Client: How does an antibody grip a surface where positive and negative side chains crowd together among a few hydrophobic ones? That is the problem this site on a DUF3606 domain-containing protein poses.

The target sequence is: MKDPIVRRVPADLSRIEISEQWQITFWMLTLHTTQDRLVRAVREAGPETESVRSWLDANPPARPPRD

The starting Fv is: VH: EVKLVESGGGLVKPGGSLKLSCAASGFTLDDKSMSWVRQTADKRLEWVASIYTDGGIKYSGSVKGRFTISRDIARNILYLQMSSLRSEDTAMYYCARQGDLPEGLDYWGQGTLVTVSA VL: DVVVTQTPLSLPVSLGDQASISCRSSQSLRYSSSTDFLEWYLQKPGQSPKLLIYKASNRFSGVPDRFSGSGSGTDFTLKISRVEAEDLGVYYCFQEYRGRRTFGGGTKLEIK

The two are predicted to dock like this:
């Protein structure tokens, strides 16, 4: 018999942890962004989720990801 | 193999201008964030400016308004246009590449020397 | 605002010794050690800096396992378990905190 699907959710949703791939994937999906922009936003704004969200909103991509 | 080669350094008087180039090979400049970092004679390192893959730009407070980072993707060259140069801008200027996330600056060029002196 | 202090300024060693270098930040990154953007670089004589450690404790590709990084928040340490001649040079820590990018002042690892 198969184990149930385990959805991992960060214990603290007010701060962004991105040390493991499942955390990166979670936050990419939650914030609707790419890995590069997620990591950059954390570096620029700090790990607080609202700070990262505000940074992403204020700093849209300067050009489309691809043509 | 990844290689970065800076050029365009030289002697310039205070208030002058100089444009540095960094020729990149082994990757394309639109795939990696790039930075300029300088090293003064006392061996201190200072971050100067970065340009990100999406074209976003950031400057250190010490150079904001005087320096312009840019890139020519077609020629695969990173630039640093320096204006209103001061004696404290005297340094070896390195270009450096941001590695795969979350890595740091994984490749650095050999540097090009800028001397600002009367 | 953020001051990064590296100690010691000079670290004389004999080959084969263990070496320990400290990097201290005036601003805590206490929210998460997994997002502490703290890196270590080595600049050998006549060369440009090379990346050794990223995110405080992760060795960059090709870096020997005698190098290890540790710490979180304000206090970070680079250890070299057995110093070799190729390890001599100046070590820099580099901190990125809320968009501020600061190098430490450097630690020169040299022969006694």
């Amino acid at each position: 018999m198969k184990d149930p699907i385990v959805r991992r959710v960060p214990a603290d949703l007010s701060r962004i942890e991105i040390s493991e791939q499942w955390q990166i994937t979670f936050w990419m999906l939650t914030l609707h962004t790419t890995q590069d922009r997620l990591v950059r936003a954390v570096r620029e704004a700090g790990p607080e989720t609202e700070s990262v969200r505000s940074w992403l909103d204020a700093n849209p991509p300067a050009r489309p990801p691809r043509d | 193999e990844v290689k970065l080669v800076e050029s365009g350094g030289g002697l310039v008087k205070p208030g002058g201008s100089l444009k540095l180039s960094c020729a990149a090979s082994g990757f394309t400049l639109d795939d990696k964030s790039m930075s300029w970092v300088r090293q003064t004679a006392d061996k201190r390192l200072e971050w100067v400016a970065s340009i990100y893959t999406d074209g976003g730009i950031k400057y250190s407070g010490s150079v904001k308004g005087r320096f312009t980072i840019s890139r020519d993707i077609a020629r695969n060259i990173l630039y640093l246009q320096m204006s209103s140069l001061r004696s404290e801008d005297t340094a070896m200027y390195y270009c450096a590449r941001q590695g795969d996330l979350p890595e740091g600056l994984d490749y650095w060029g050999q540097g090009t020397l800028v001397t600002v002196s009367a | 605002d953020v001051v990064v202090t590296q100690t010691p300024l000079s670290l004389p060693v004999s080959l084969g010794d263990q070496a320990s270098i400290s990097c201290r930040s005036s601003q805590s990154l206490r929210y998460s050690s997994s997002t502490d953007f703290l890196e270590w670089y080595l600049q050998k004589p006549g060369q440009s800096p090379k990346l050794l450690i990223y995110k405080a404790s992760n060795r960059f590709s090709g870096v020997p396992d005698r190098f290890s990084g540790s710490g979180s928040g304000t206090d970070f340490t680079l250890k070299i378990s057995r110093v070799e001649a190729e390890d001599l040079g100046v070590y820099y820590c580099f901190q990125e905190y809320r968009g501020r990018r600061t190098f430490g002042g450097g630690t020169k690892l040299e022969i006694k």

Consultant: Charges need partners to repay the loss of surrounding water, while hydrophobic groups need cover. All the structures and binding outcomes here are computed, not measured. Numbering runs sequentially along each chain. HC and LC mark the antibody's heavy and light chains, and unmarked residues belong to the target.

Client: LC S32 hydrogen-bonds to E17. Does LC S32E bring stronger binding than the starting design's?

Consultant: No, predicted binding is about the same, so the start remains the working design. The glutamate gives up that bond and only grazes R15, apparently at little net cost.

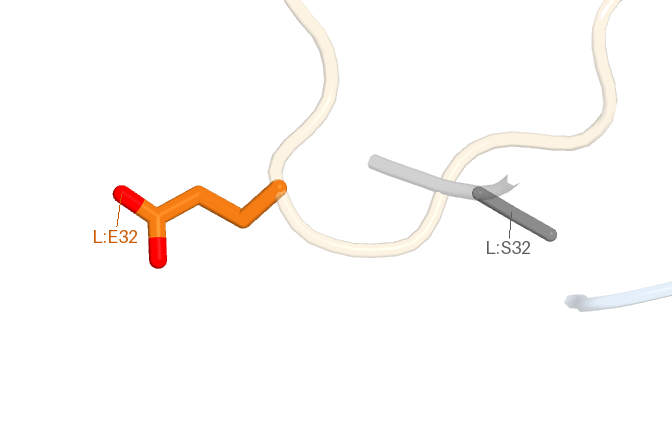
LC S32E, with no target residue near enough to draw; close-ups show old side chains gray, new ones orange and target residues blue. Only one of the repeated predictions is pictured each time, with dashes for its possible hydrogen bonds; the text goes by what most predictions agree on, which may be fewer bonds.

Client: HC L101 rests against D36 and V39, LC S34 contacts E17 and S19, and LC E96 forms a salt bridge with R43. Where does HC L101M + LC S34A + LC E96R land?

Consultant: Below the working design in the predictions, with no reliable pose. An arginine facing R43 could be repelled, but the mutations' effects cannot be separated.

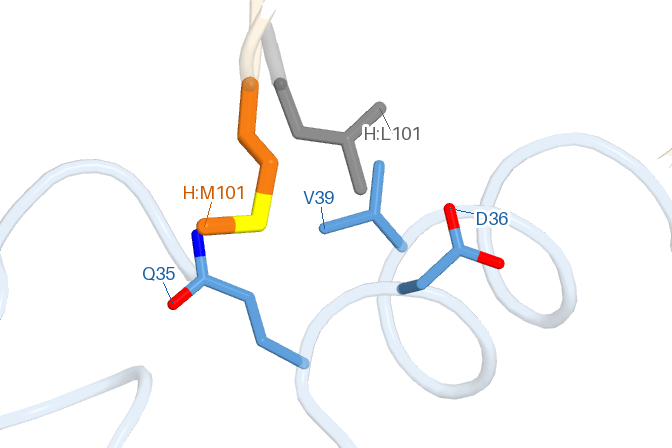
HC L101M overlaid on the earlier pose, beside Q35, D36 and V39.

Client: Both LC S32 and LC S34 bond to E17, while LC R98 meets A45, G46 and E48. Is LC S32R + LC S34F + LC R98N a stronger binder, a weaker one or unchanged?

Consultant: A weaker one, by prediction. The model finds no dependable placement, though removing both hydroxyls and the charge that pairs with E48 is a plausible cause.

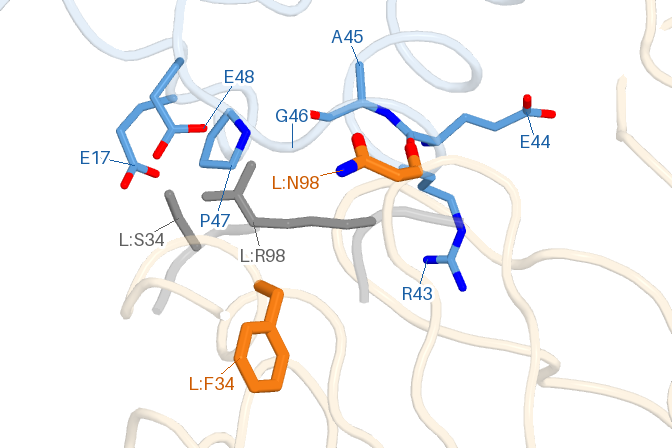
LC R98N + LC S34F, with E17 and the stretch from R43 to E48.

Client: LC E96 pairs with R43 but also sits near the negative E44. Does LC E96Y improve recognition?

Consultant: Yes, predicted recognition improves, and this variant becomes the working design. The tyrosine lies against R43 and E44, with hydrogen bonds to E44 and through backbone to R43. It probably helps by replacing repulsion with a broad, neutral contact. Elsewhere, HC E103 pairs with R43 and HC L101 shifts toward I24.

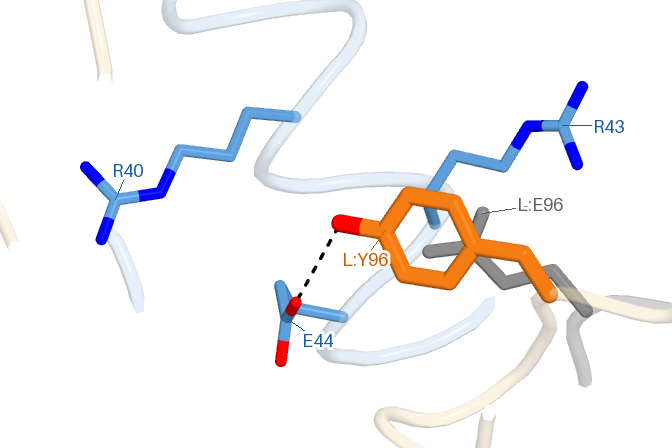
LC E96Y, with R40, R43 and E44.

Client: HC D100 hydrogen-bonds to Q35, close to the like-charged D36. Does HC D100Y improve or worsen binding?

Consultant: It is predicted to worsen it, so the aspartate stays. The ring only skims Q35 and D36, and LC Y96 loses part of its hold. Relieving repulsion apparently cannot compensate when the replacement makes so little contact.

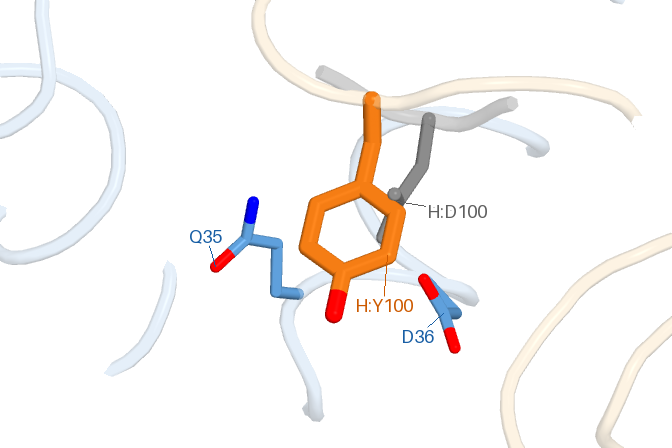
HC D100Y, with Q35 and D36.

Client: HC L101 now touches I24 and Q35, LC S32 bonds to E17, and LC D36 has no lasting contact. Does HC L101Y + LC S32E + LC D36S strengthen binding?

Consultant: Yes, stronger binding is predicted, and all three mutations carry forward. HC Y101 nestles against I18, I24 and V39 and hydrogen-bonds to the I18 backbone. LC E32 bonds to S19 despite nearby E17, while LC S36 stays unengaged. A ring covering hydrophobic side chains is an attractive explanation, but its contribution is not isolated.

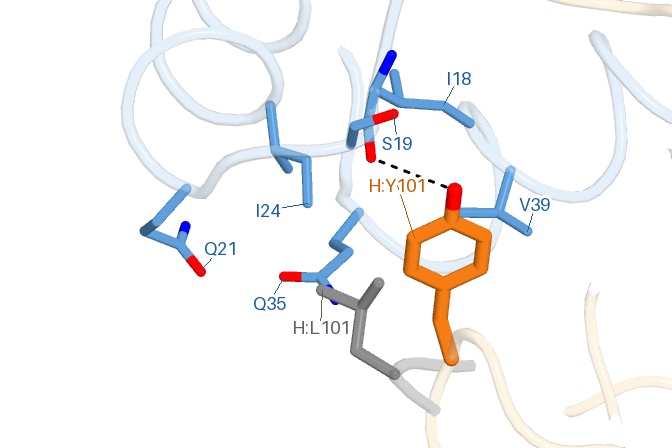
HC L101Y, with I18, S19, Q21, I24, Q35 and V39.

Client: HC E103 now just brushes R43, LC Y97 leans on P47, and LC R100 makes no regular contact. Where does HC E103T + LC Y97F + LC R100Q land?

Consultant: On par, as modelled, so none is adopted. The phenylalanine only grazes R43, and neither the threonine nor the glutamine engages the target. Little seems to be gained or lost.

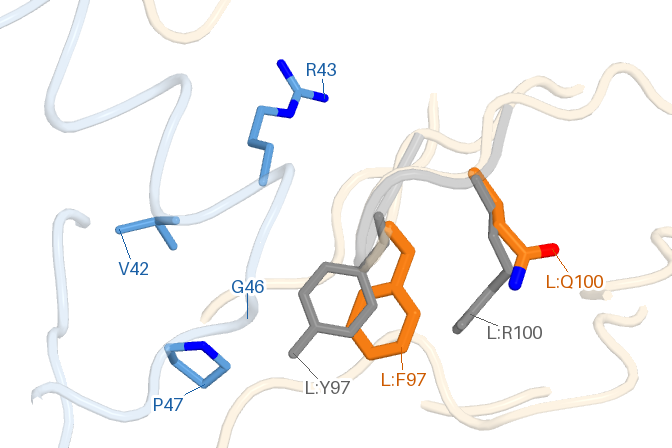
LC Y97F + LC R100Q, with V42, R43, G46 and P47.

Client: LC R98 lies near R15, covers G46, pairs with E48 and bonds backbone to backbone with R43. How would you class LC R98G: stronger, weaker or unchanged?

Consultant: Much weaker in the predictions, so the arginine stays. Glycine keeps the backbone bond but loses the G46 and E48 contacts, and the salt bridge between LC E39 and R43 also goes. The side chain probably anchors this loop, and glycine's flexibility may add to the cost.

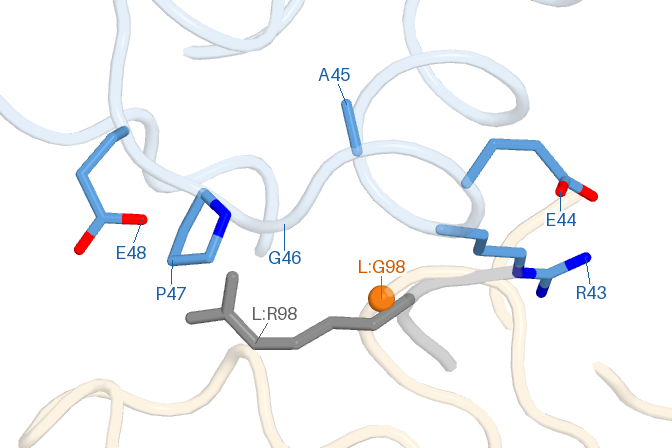
LC R98G, with the stretch from R43 to E48.

Client: LC T35, like LC R100, has no consistent target contact, and LC Y97 still touches P47. Does LC T35G + LC Y97F + LC R100Q improve recognition?

Consultant: Yes, computed recognition improves, making this the working design. LC F97 covers G46 and P47, and LC S33 gains a backbone hydrogen bond with E17. LC G35 and LC Q100 stay clear of the target. Glycine may let its loop settle better, although the earlier, neutral variant with LC Y97F + LC R100Q also carried HC E103T, which could have masked a gain.

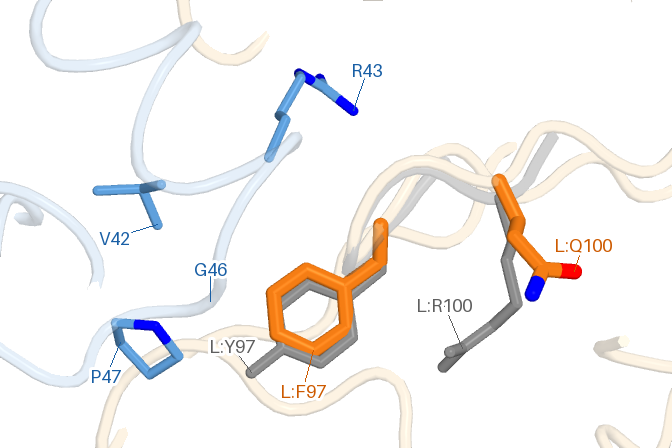
LC Y97F + LC R100Q, with V42, R43, G46 and P47.

Client: HC K58 pairs with E44, HC Y101 covers I18, I24 and V39, and LC F37 sits against V42 and R43. Does HC K58R + HC Y101S + LC F37L help or hurt?

Consultant: It is predicted to hurt badly and is dropped. The arginine hardly reaches E44, the serine loses contact, and the leucine keeps only R43. LC Y31 also leaves I18 and V42. Uncovering the hydrophobic patch likely matters, but the lost salt bridge may too.

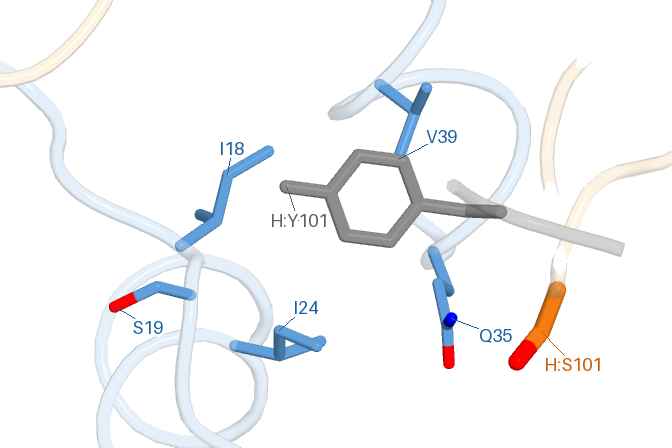
HC Y101S, with I18, S19, I24, Q35 and V39.

Client: LC N58 has no persistent contact with the target. Does LC N58E make binding stronger?

Consultant: No, predicted binding matches the working design, which stands. The glutamate finds no partner either, presumably because it lies outside the interface.

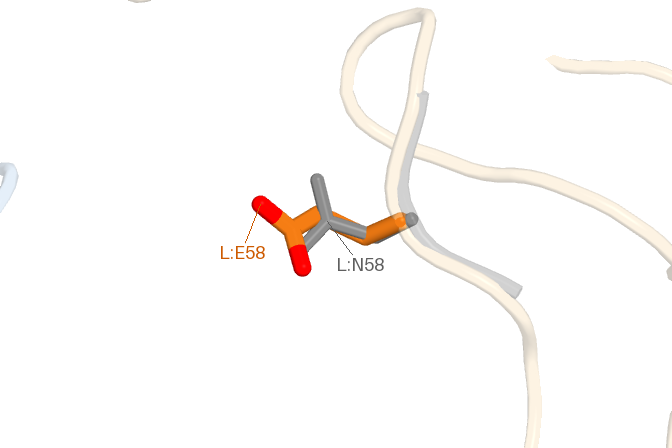
LC N58E, with no target residue near enough to draw.

Client: LC E32 contacts E17, I18 and S19, LC N58 is free, and LC Y96 holds R43 and E44. Where does LC E32S + LC N58E + LC Y96E land?

Consultant: Below the working design, as computed. The serine bonds to E17, and LC E58 remains unengaged. LC E96 regains its salt bridge with R43 but again faces E44, while LC E39 loses its own bridge to R43. That reversal is the likeliest cause, given the predicted benefit of LC E96Y alone.

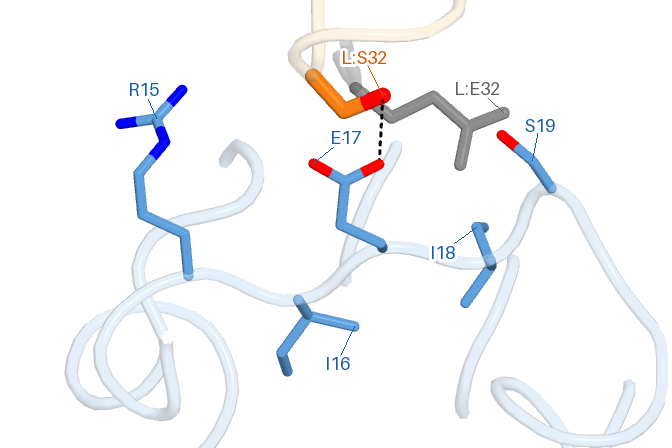
LC E32S, with the stretch from R15 to S19.

Client: HC Y52 rests against R40, HC E103 grazes R43, and LC E32 bonds to I18 and S19. Is HC Y52D + HC E103F + LC E32S stronger, weaker or unchanged?

Consultant: No real change is predicted, so the working design stays. The aspartate forms a salt bridge with R40, the phenylalanine only brushes R43, and the serine bonds to S19. HC D54 loses its bond to A62 and LC F37 slips off V42, so gains and losses may cancel.

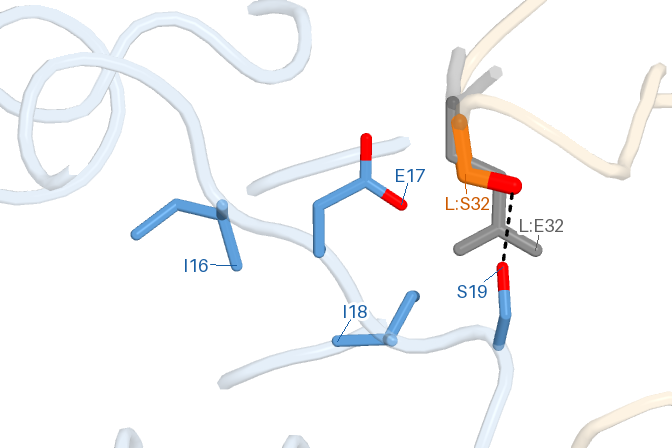
LC E32S, with I16, E17, I18 and S19.

Client: HC Y52 contacts R40, HC G55 skims A62, and LC R98 holds G46 and E48. Does HC Y52T + HC G55T + LC R98K improve recognition?

Consultant: No, predicted recognition worsens sharply, and no trustworthy pose emerges. Lysine keeps the charge but lacks arginine's flat, hydrogen-bonding head. Either threonine could equally be responsible, for instance by straining a loop that needs glycine.

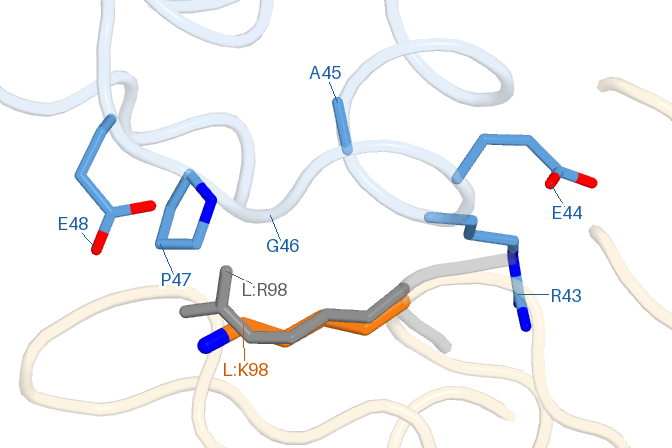
LC R98K, with the stretch from R43 to E48.

Client: HC Y52 lies along R40, LC F37 along V42 and R43, and LC R98 reaches E48. Does HC Y52L + LC F37S + LC R98G improve or worsen binding?

Consultant: It worsens predicted binding greatly, leaving the pose uncertain. LC R98G alone carries a large predicted penalty, so the cost of removing the rings cannot be judged.

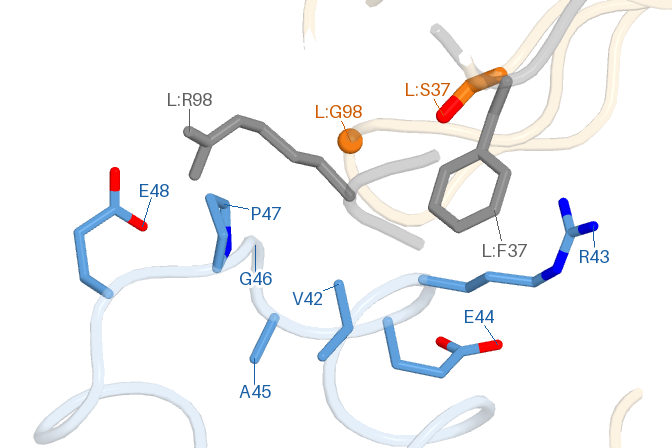
LC R98G + LC F37S overlaid on the earlier pose, with the stretch from V42 to E48.

Client: HC T53 hydrogen-bonds to D36, LC S33 to E17, and LC Y96 to R43 and E44. Does HC T53R + LC S33Y + LC Y96Q bring stronger binding?

Consultant: No, predicted binding weakens markedly. The arginine scarcely reaches D36, the tyrosine touches E17 without bonding, and the glutamine holds R43 but not E44. Each mutation gives up hydrogen bonding, so the cost may be shared.

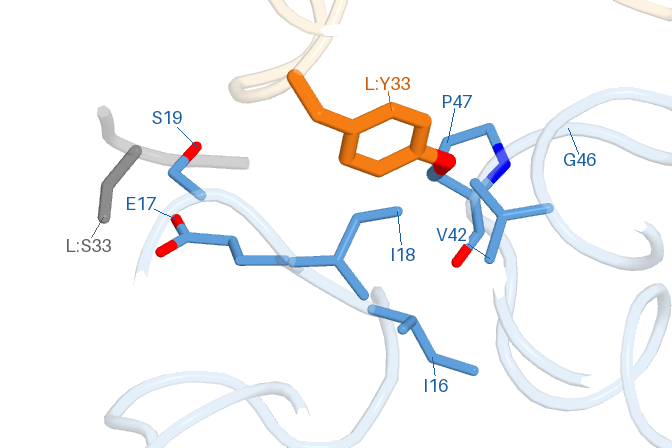
LC S33Y, with I16 to S19, V42, G46 and P47.

Client: Which design comes out best overall?

Consultant: The one with HC L101Y + LC S32E + LC T35G + LC D36S + LC E96Y + LC Y97F + LC R100Q. It is predicted to bind far better than the start, with a confidently modelled interface.

Its sequence is: VH: EVKLVESGGGLVKPGGSLKLSCAASGFTLDDKSMSWVRQTADKRLEWVASIYTDGGIKYSGSVKGRFTISRDIARNILYLQMSSLRSEDTAMYYCARQGDYPEGLDYWGQGTLVTVSA VL: DVVVTQTPLSLPVSLGDQASISCRSSQSLRYESSGSFLEWYLQKPGQSPKLLIYKASNRFSGVPDRFSGSGSGTDFTLKISRVEAEDLGVYYCFQYFRGQRTFGGGTKLEIK

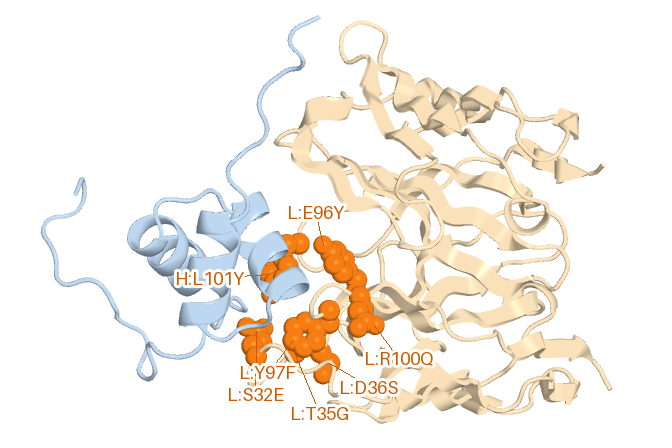
The final complex, with the target pale blue, the binder pale orange and the changed side chains as orange spheres.

Client: So what does this target want from a binder?

Consultant: The predictions most clearly favor tyrosine at LC 96, spanning R43 and E44, and arginine at LC 98, reaching over G46 to E48. With less isolated evidence, they favor aromatic cover: HC Y101 over I18, I24 and V39, LC Y31 and LC F37 around V42, and LC F97 over G46 and P47.

The favored design also keeps complementary charges, with HC D54 at R37 and R40, LC E39 at R43, and HC K58 and LC R101 at E44. Small hydroxyl side chains at HC 53 and LC 33 bond to D36 and E17. LC 32, LC 58 and HC 103 appear more tolerant.

The predictions argue against an acid at LC 96, glycine at LC 98, tyrosine at HC 100, and combinations that shrink the interface rings. Where opposite charges sit side by side on this target, they favor a neutral, hydrogen-bonding ring that can engage both.